# Nanobody mutations against the ribonuclease VapC

Target, bacterial ribonuclease VapC: MENRRILIDTSILIDYYRKKDKEKTLLYKLIQNYKLSISTITEFEYIVGFQNKDLDFGYSFLKFVEILDFDSNCVRVSRRIYNDLKKENKLIELPDIFIAATALSNNLKLATFNIQHFERIKELNLIKSL

Starting nanobody (VHH): QVQLQESGGGLEQPGGSLRLSCATSGVGLNAFAIGWYRQAPGKQRELVATFFPGDAISYADFVEGRFTISRDNAKNTVYLQMNGLRPEDTAVYYCHALVRPPGTFEFVNYWGQGTQVTVSS

Co-folded model of the target and the binder:
């Protein structure tokens, strides 16, 4: 059976980075149950805050996750999400739309702390609590 | 393939010291977590000290600076130096690794057989 792949967003990754007790993070629980992936949008949001001297540490974790490109199919999915949300006056930030589009384009469930934002995207499957 | 073998446990007096060793094989650089847990009678297994990627270390609050985790990658060995031992440190100490086996994408938890540490009251 194929392992269950999921996408995690920037909120999950930053929580892991910032917490001292790494074993108590949601990311640590998720990595034991799922194959983790992130979008290149999340990769950028994560690394943009590191100075050059800290980049090796920043990437030490990322070797354990799959990084998914934001390609033309993601663009088409993003446009659909954007238009649907705009019609309903429920727009969310563009990076979140791009992350959701990455999940949908790859048929992945999404794990996030930003439930209120992502639940507005009806076709998106969010990870229930563990 | 992955094997963890603890040694160095024993009986000590309060304030004493012990050094635990965990010989590892099949782990390499593919461990997301490697370190030590303990389990006292009637209690759940709890983290003591663990390495994470980038040489980040987590210590349980009860360690209070008394224990130090270290590793010697050339010898494939992880150590726990335990100083200032207290009766409440009495437990079976387990080496633990969270590893993605070669050719897979799943992490698996691996445990050693455990080594008994007893601190007299």
């Amino acid at each position: 059976m194929e392992n269950r792949r999921i996408l995690i967003d920037t909120s999950i990754l930053i929580d892991y980075y910032r917490k001292k007790d790494k074993e108590k993070t949601l990311l640590y629980k998720l990595i034991q149950n799922y194959k983790l992936s992130i979008s290149t949008i999340t990769e950028f949001e994560y690394i943009v805050g590191f100075q050059n001297k800290d980049l090796d540490f920043g990437y030490s974790f990322l070797k354990f996750v799959e990084i998914l490109d934001f390609d033309s199919n993601c663009v088409r999915v993003s446009r659909r999400i954007y238009n649907d949300l705009k019609k309903e006056n429920k727009l969310i930030e563009l990076p979140d739309i791009f992350i959701a589009a990455t999940a949908l384009s790859n048929n992945l469930k999404l794990a996030t702390f930003n439930i209120q934002h992502f639940e507005r995207i009806k076709e998106l499957n969010l990870i229930k609590s563990l | 393939q992955v094997q963890l073998q603890e040694s160095g446990g024993g009986l000590e007096q309060p304030g004493g010291s012990l050094r635990l060793s965990c010989a590892t094989s099949g782990v390499g650089l593919n461990a997301f977590a490697i370190g030590w847990y303990r389990q006292a009678p009637g209690k759940q297994r709890e983290l003591v000290a663990t390495f994470f990627p980038g040489d980040a270390i987590s210590y349980a609050d009860f360690v209070e600076g008394r224990f130090t985790i270290s590793r010697d990658n050339a010898k494939n060995t992880v150590y726990l130096q335990m100083n200032g031992l207290r009766p409440e440190d009495t437990a079976v100490y387990y080496c633990h690794a969270l590893v993605r086996p070669p050719g897979t994408f799943e992490f698996v938890n691996y445990w050693g057989q455990g080594t008994q540490v007893t601190v007299s009251s």

The site was a largely helical surface of VapC. Its Tyr16, Tyr28, Ile31, Phe61 and Phe64 formed a hydrophobic patch, flanked by the charged stretch from Lys20 to Glu23 and by strand residues such as Lys35 and Glu66. Residues are numbered sequentially along each chain, without an antibody numbering scheme.

All structures and effects on binding described here came from computation, and none was measured. Each design was built on the current lead, initially the starting nanobody, and compared with it.

## F32I+S58D+F107I

F32I+S58D+F107I was predicted to be strongly deleterious. In CDR1, Phe32 had reached across the target's hydrophobic patch, whereas isoleucine met only Ile31 and Phe64. In CDR3, Ile107 lost the target's Phe64 and only grazed Ile31. Asp58 in CDR2 brought a negative charge close to the target's Asp21, and the pose shifted. Lost packing and repulsion probably both mattered.

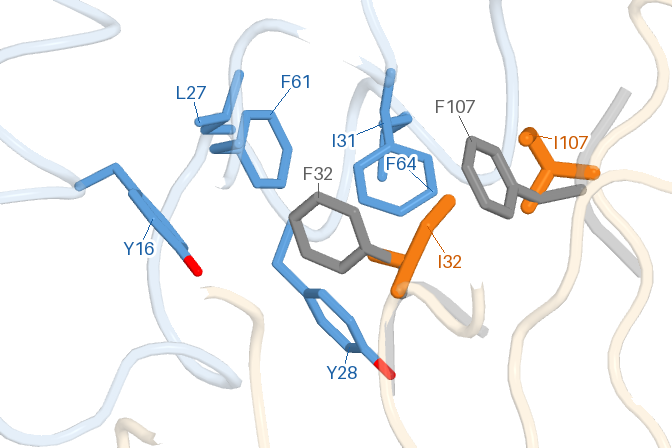
F32I and F107I near target Tyr28, Ile31 and Phe64, with old side chains gray, new ones orange and target residues blue. Each close-up shows one of several predicted models, with close polar atoms joined by dashes; the text follows the consensus of the predictions, so the two can differ.

## A33F+P53K+A56I

A33F+P53K+A56I was predicted to diminish binding sharply, and no reliable complex emerged. Pro53 in CDR2 had rested against the target's Ser60 and Phe64, while Ala33 and Ala56 had skimmed Tyr28 and Phe57, respectively. A lysine beside the hydrophobic patch, or crowding by the larger side chains, may have been responsible.

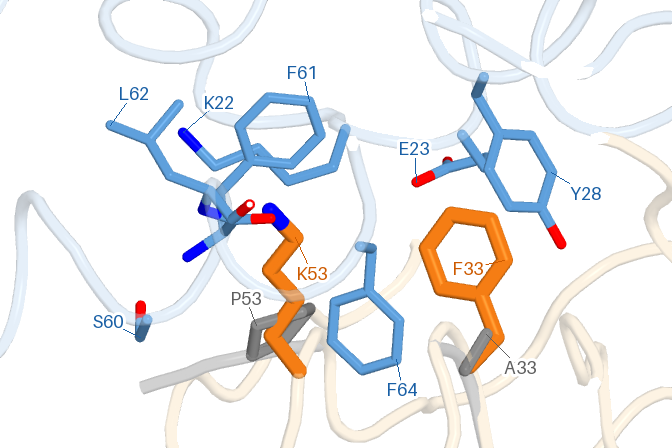
P53K and A33F laid onto the earlier pose, near target Tyr28, Ser60 and Phe64.

## F32Y+L98I

The prediction for F32Y+L98I was very harmful, with no dependable pose. Tyrosine added a hydroxyl to a ring that had sat among hydrophobic groups. Isoleucine moved the branch point of CDR3's Leu98, which had lain against the target's Tyr28 and Gln32. Either small change could have spoiled a close fit.

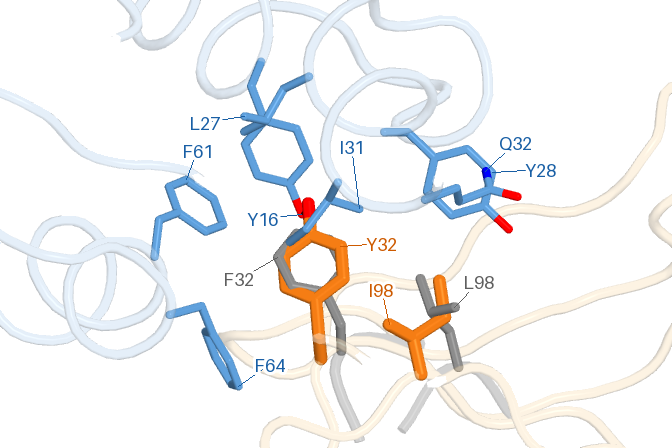
F32Y and L98I near target Tyr16, Tyr28, Gln32 and Phe61.

## L29D+R100M

L29D+R100M was predicted to be neutral and was not kept. CDR1's Leu29 had hardly contacted the target, but aspartate formed a salt bridge and a backbone hydrogen bond with its Lys63. In CDR3, Met100 stayed against the target's Phe64 but lost arginine's hydrogen bond to that residue's backbone. Gain and loss may have cancelled.

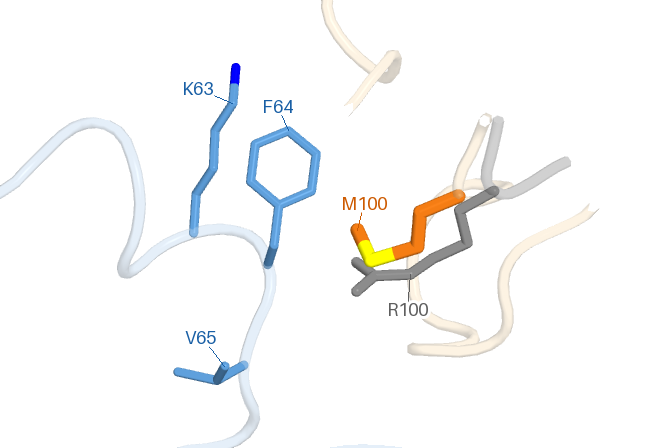
R100M beside target Lys63, Phe64 and Val65.

## F52Y+S58N

The CDR2 pair F52Y+S58N was predicted to be harmless, and the lead stayed unchanged. Tyr52 gained hydrogen bonds to the target's Glu23 but gave up phenylalanine's contact with Tyr28. Asn58 bonded to the target's Asp21, replacing serine's bonds to Glu23 and the Lys20 and Lys22 backbone. Elsewhere, the binder's Arg100 let go of Phe64.

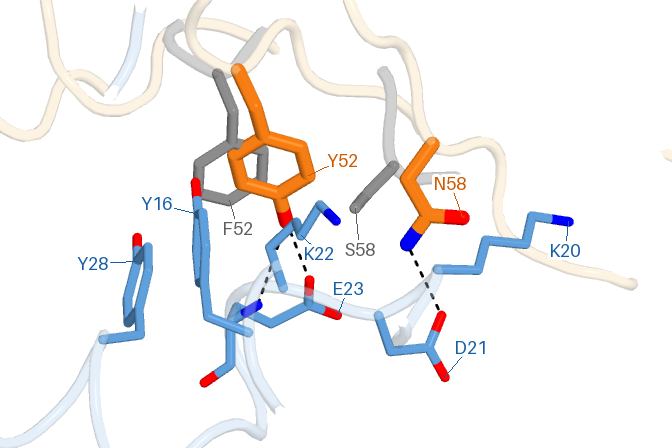
F52Y and S58N near target Lys20, Asp21, Glu23 and Tyr28.

## A33I+F52R+P53L

A33I+F52R+P53L was predicted to be highly deleterious and could not be placed reliably on the target. Arginine replaced a ring that had lain against the target's Lys22, Glu23 and Tyr28, while leucine removed proline's constraint on CDR2 and isoleucine added bulk near Tyr28. Their separate effects were unresolved.

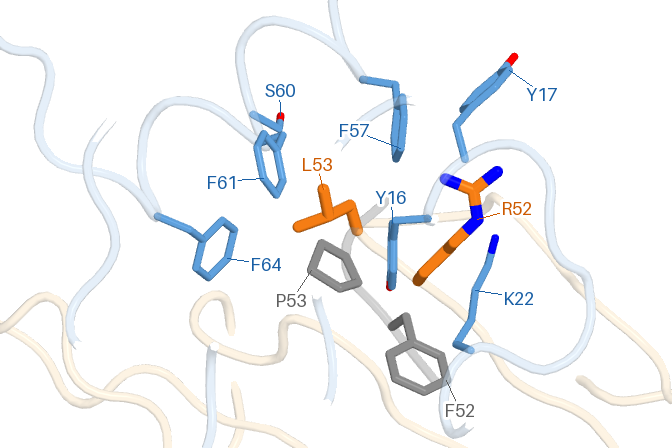
P53L and F52R near target Lys22, Ser60, Phe61 and Phe64.

## L98T+F105G+F107T

Binding was predicted to diminish greatly with L98T+F105G+F107T, which gave no trustworthy pose. The original CDR3 side chains had covered the target's Tyr28, Ile31, Gln32, Lys35 and Phe64. Two threonines and a glycine probably left too little hydrophobic surface to hold the loop there.

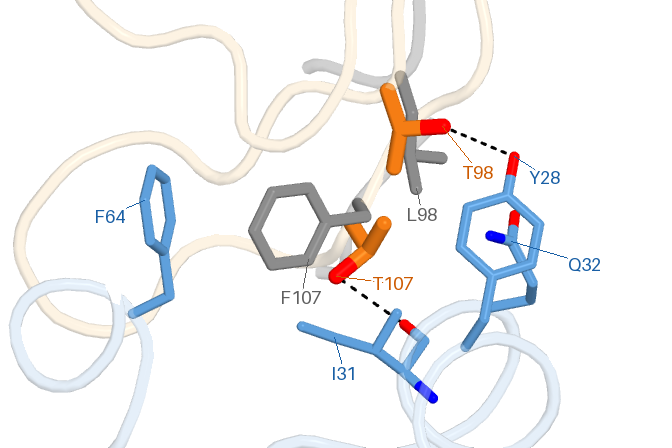
F107T and L98T near target Tyr28, Ile31, Gln32 and Phe64.

## L29D+A56Y

L29D+A56Y was predicted to be beneficial and became the current lead. Where Ala56 had merely brushed the target's Phe57, tyrosine lay along Lys20 and Lys22 and hydrogen-bonded to the Lys20 backbone. An aromatic ring suits the aliphatic stems of lysines. Asp29 again made a backbone hydrogen bond with the target's Lys63, and may also have contributed.

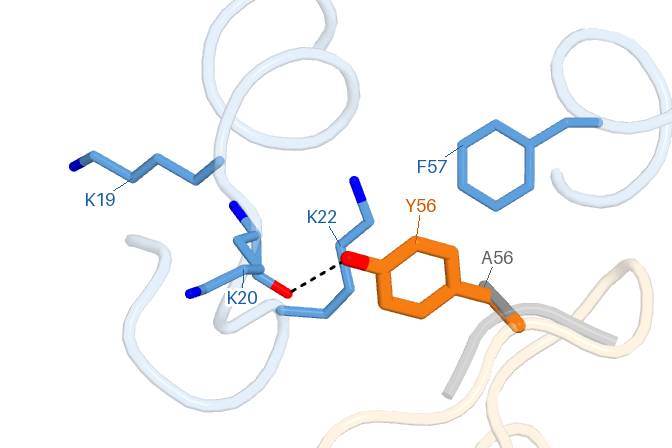
A56Y near target Lys20, Lys22 and Phe57.

## R100F+N109H

R100F+N109H was predicted to be very harmful. Phe100 still touched the target's Phe64 but could not reproduce arginine's hydrogen bonds to the Lys63 and Phe64 backbone. His109 lost asparagine's bond to the target's Gln32, which also parted from the binder's Leu98. CDR3 thus appeared to loosen in two places.

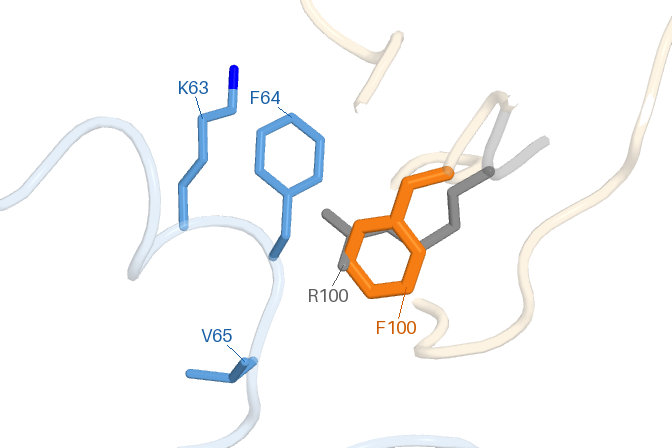
R100F beside target Lys63, Phe64 and Val65.

## S58Y+L98W

For S58Y+L98W, the predicted effect was severely deleterious, and no credible complex formed. Ser58 had hydrogen-bonded to the target's Glu23, and Leu98 had fitted against Tyr28 and Gln32. One or both large rings may have lacked room.

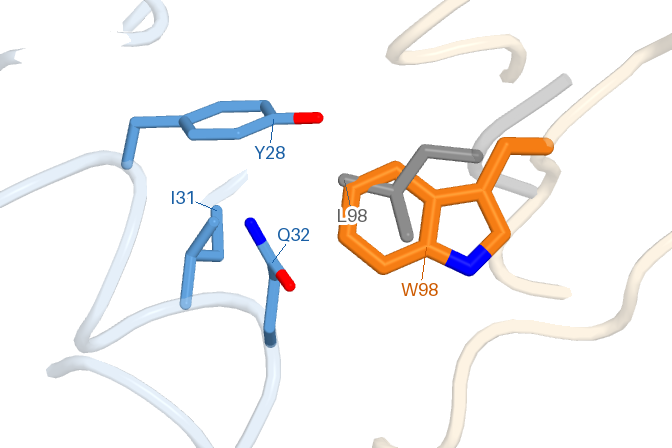
L98W near target Tyr28, Ile31 and Gln32.

## S58N+E106S

S58N+E106S was predicted to boost binding and was carried forward. Serine had bonded only to the target's Glu23, whereas Asn58 reached Lys20, Asp21 and Glu23; an amide can both donate and accept hydrogen bonds amid mixed charges. In CDR3, Glu106 had grazed the target's N-terminus, but serine settled against Gln32, Asn33 and Tyr34. Because S58N had appeared in a neutral design, the gain may have depended on Ser106 or the updated lead.

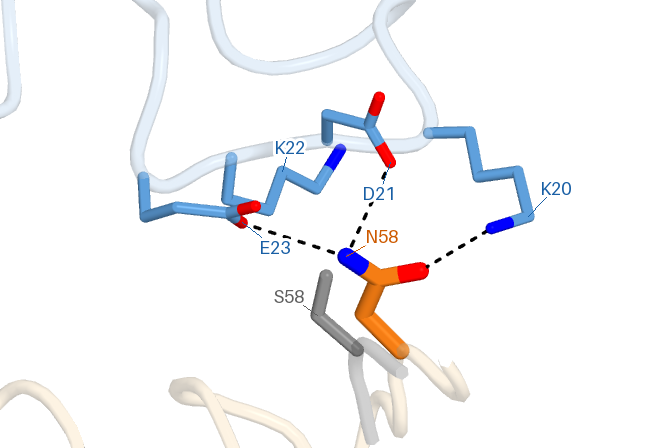
S58N beside target Lys20, Asp21, Lys22 and Glu23.

## P101Q+F105Y+F107H

P101Q+F105Y+F107H was predicted to be helpful and became the current lead. Phe105 had leaned on the target's Lys35, while tyrosine lay across Phe64, Val65 and Glu66, a partly polar surface suited to its hydroxyl. His107 kept a ring against the target's Ile31 and Phe64. Neither residue at position 101 made steady contact. The binder's Asp29 and Arg100 regained bonds to Lys63 lost in the previous step, although Asn58 released Lys20.

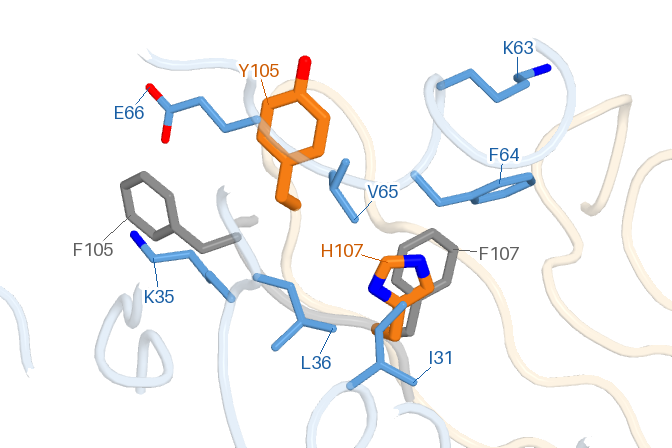
F105Y and F107H, with the old binder laid onto the new pose, near target Ile31, Lys35, Phe64 and Glu66.

## Y56A+H107F

The double reversion Y56A+H107F was predicted to be deleterious. Alanine lost tyrosine's contacts with the target's Lys20 and scarcely reached Lys22. The salt bridge from framework Asp61 to Lys20 also disappeared. Phe107 touched the same target residues as histidine, so position 56 was the likelier cause.

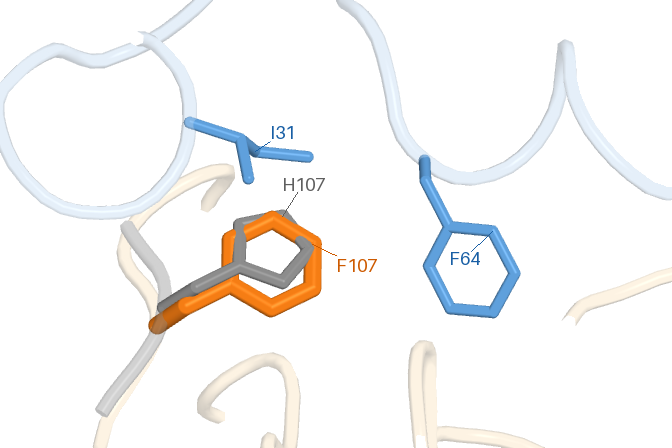
H107F against target Ile31 and Phe64.

## D29I+P53L

D29I+P53L was predicted to diminish binding. Ile29 lost the backbone hydrogen bond with the target's Lys63 and only brushed Phe64. Leu53 retained proline's contacts with the target's Phe61 and Phe64 but not Ser60. Extra hydrophobicity apparently did not compensate for these losses.

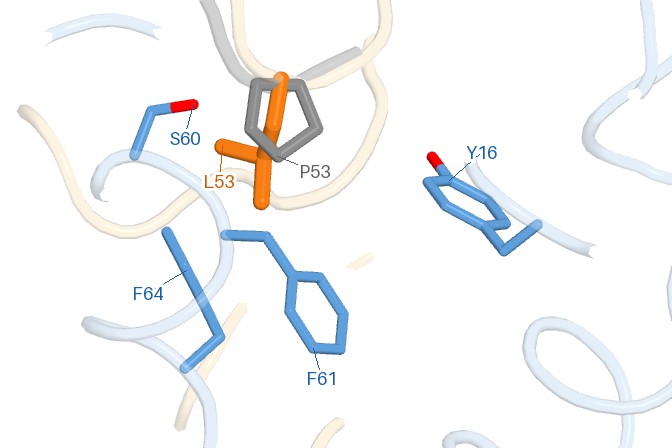
P53L near target Ser60, Phe61 and Phe64.

## A33S+Y56T+S106D

A harmful effect was predicted for A33S+Y56T+S106D. Ser33 gained a hydrogen bond to the target's Tyr28, and Asp106 moved against Lys35, which serine had only skimmed. However, Thr56 kept Lys22 without reaching Lys20. The binder's Asn58 lost its bonds to Asp21 and Glu23, and Asp61 its salt bridge, suggesting that Tyr56 had supported its neighbours.

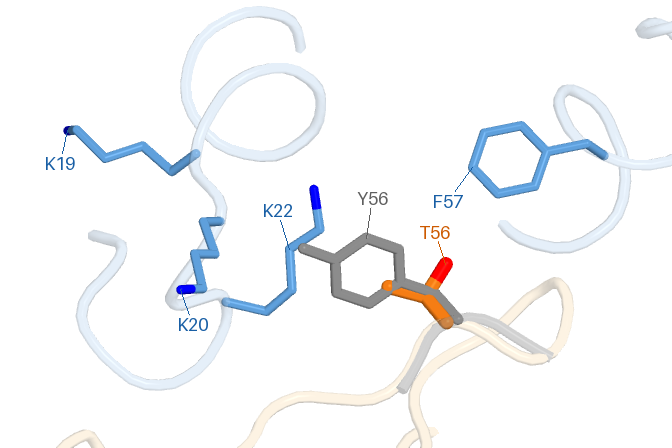
Y56T near target Lys20, Lys22 and Phe57.

## Y56S+R100I

Y56S+R100I was predicted to be strongly deleterious. Serine fell short of the target's Lys20, and the binder's Asp61 salt bridge vanished again. Ile100 touched the target's Ile31 and Phe64 but lost the bond to the Lys63 backbone, while the binder's Leu98 left Gln32. Weakening CDR2 and CDR3 together may explain the size of the drop.

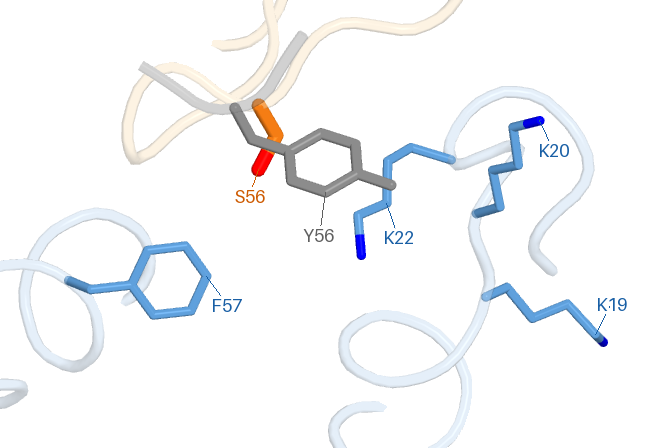
Y56S near target Lys20, Lys22 and Phe57.

## F32M+A33N

F32M+A33N was predicted to be neutral and was not adopted. Met32 held the target's Tyr16, Phe61 and Phe64 but lost Tyr28 and Ile31. Asn33, unlike alanine, sat against Tyr28 and hydrogen-bonded to it. This, with renewed bonds from CDR2 to the target's Lys20, may have offset the missing ring.

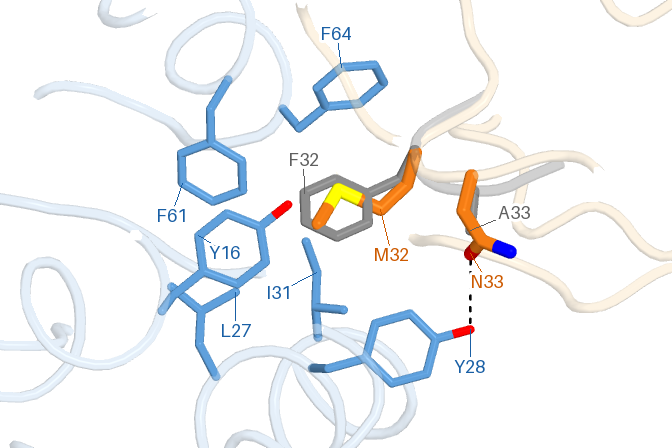
F32M and A33N near target Tyr16, Tyr28, Phe61 and Phe64.

## The final design and the site's preferences

The best design carried L29D+A56Y+S58N+P101Q+F105Y+E106S+F107H. It was predicted to bind far better than the starting nanobody, with a confidently modelled interface.

Final sequence: QVQLQESGGGLEQPGGSLRLSCATSGVGDNAFAIGWYRQAPGKQRELVATFFPGDYINYADFVEGRFTISRDNAKNTVYLQMNGLRPEDTAVYYCHALVRQPGTYSHVNYWGQGTQVTVSS

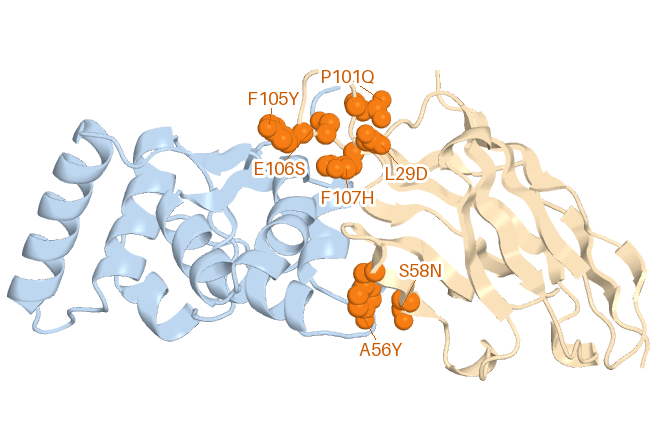
The final complex, with the target pale blue, the binder pale orange and side chains that differ from the start as orange spheres.

Since mutations were always combined, preferences at single positions remain inferences. On the hydrophobic patch, the predictions favored Phe32, with methionine tolerated alongside Asn33. They also favored Pro53 against the target's Ser60, Phe61 and Phe64, Leu98 against Tyr28 and Gln32, and a ring at 107 against Ile31 and Phe64.

Along the target's charged stretch, they favored an aromatic residue at 52, Tyr56 across the lysines and a small, uncharged hydrogen-bonding residue at 58, with framework Asp61 pairing with Lys20. At the other margins, Asp29 and Arg100 engaged the target's Lys63, Tyr105 covered Phe64 to Glu66, and Asn109 bonded to Gln32.

The predictions disfavored designs that shrank Tyr56, replaced Pro53 or Leu98, or put bulky hydrophobic residues at 33 or an acid or large ring at 58. Designs with phenylalanine or isoleucine at 100 also fared poorly, whereas one with the flexible methionine was neutral.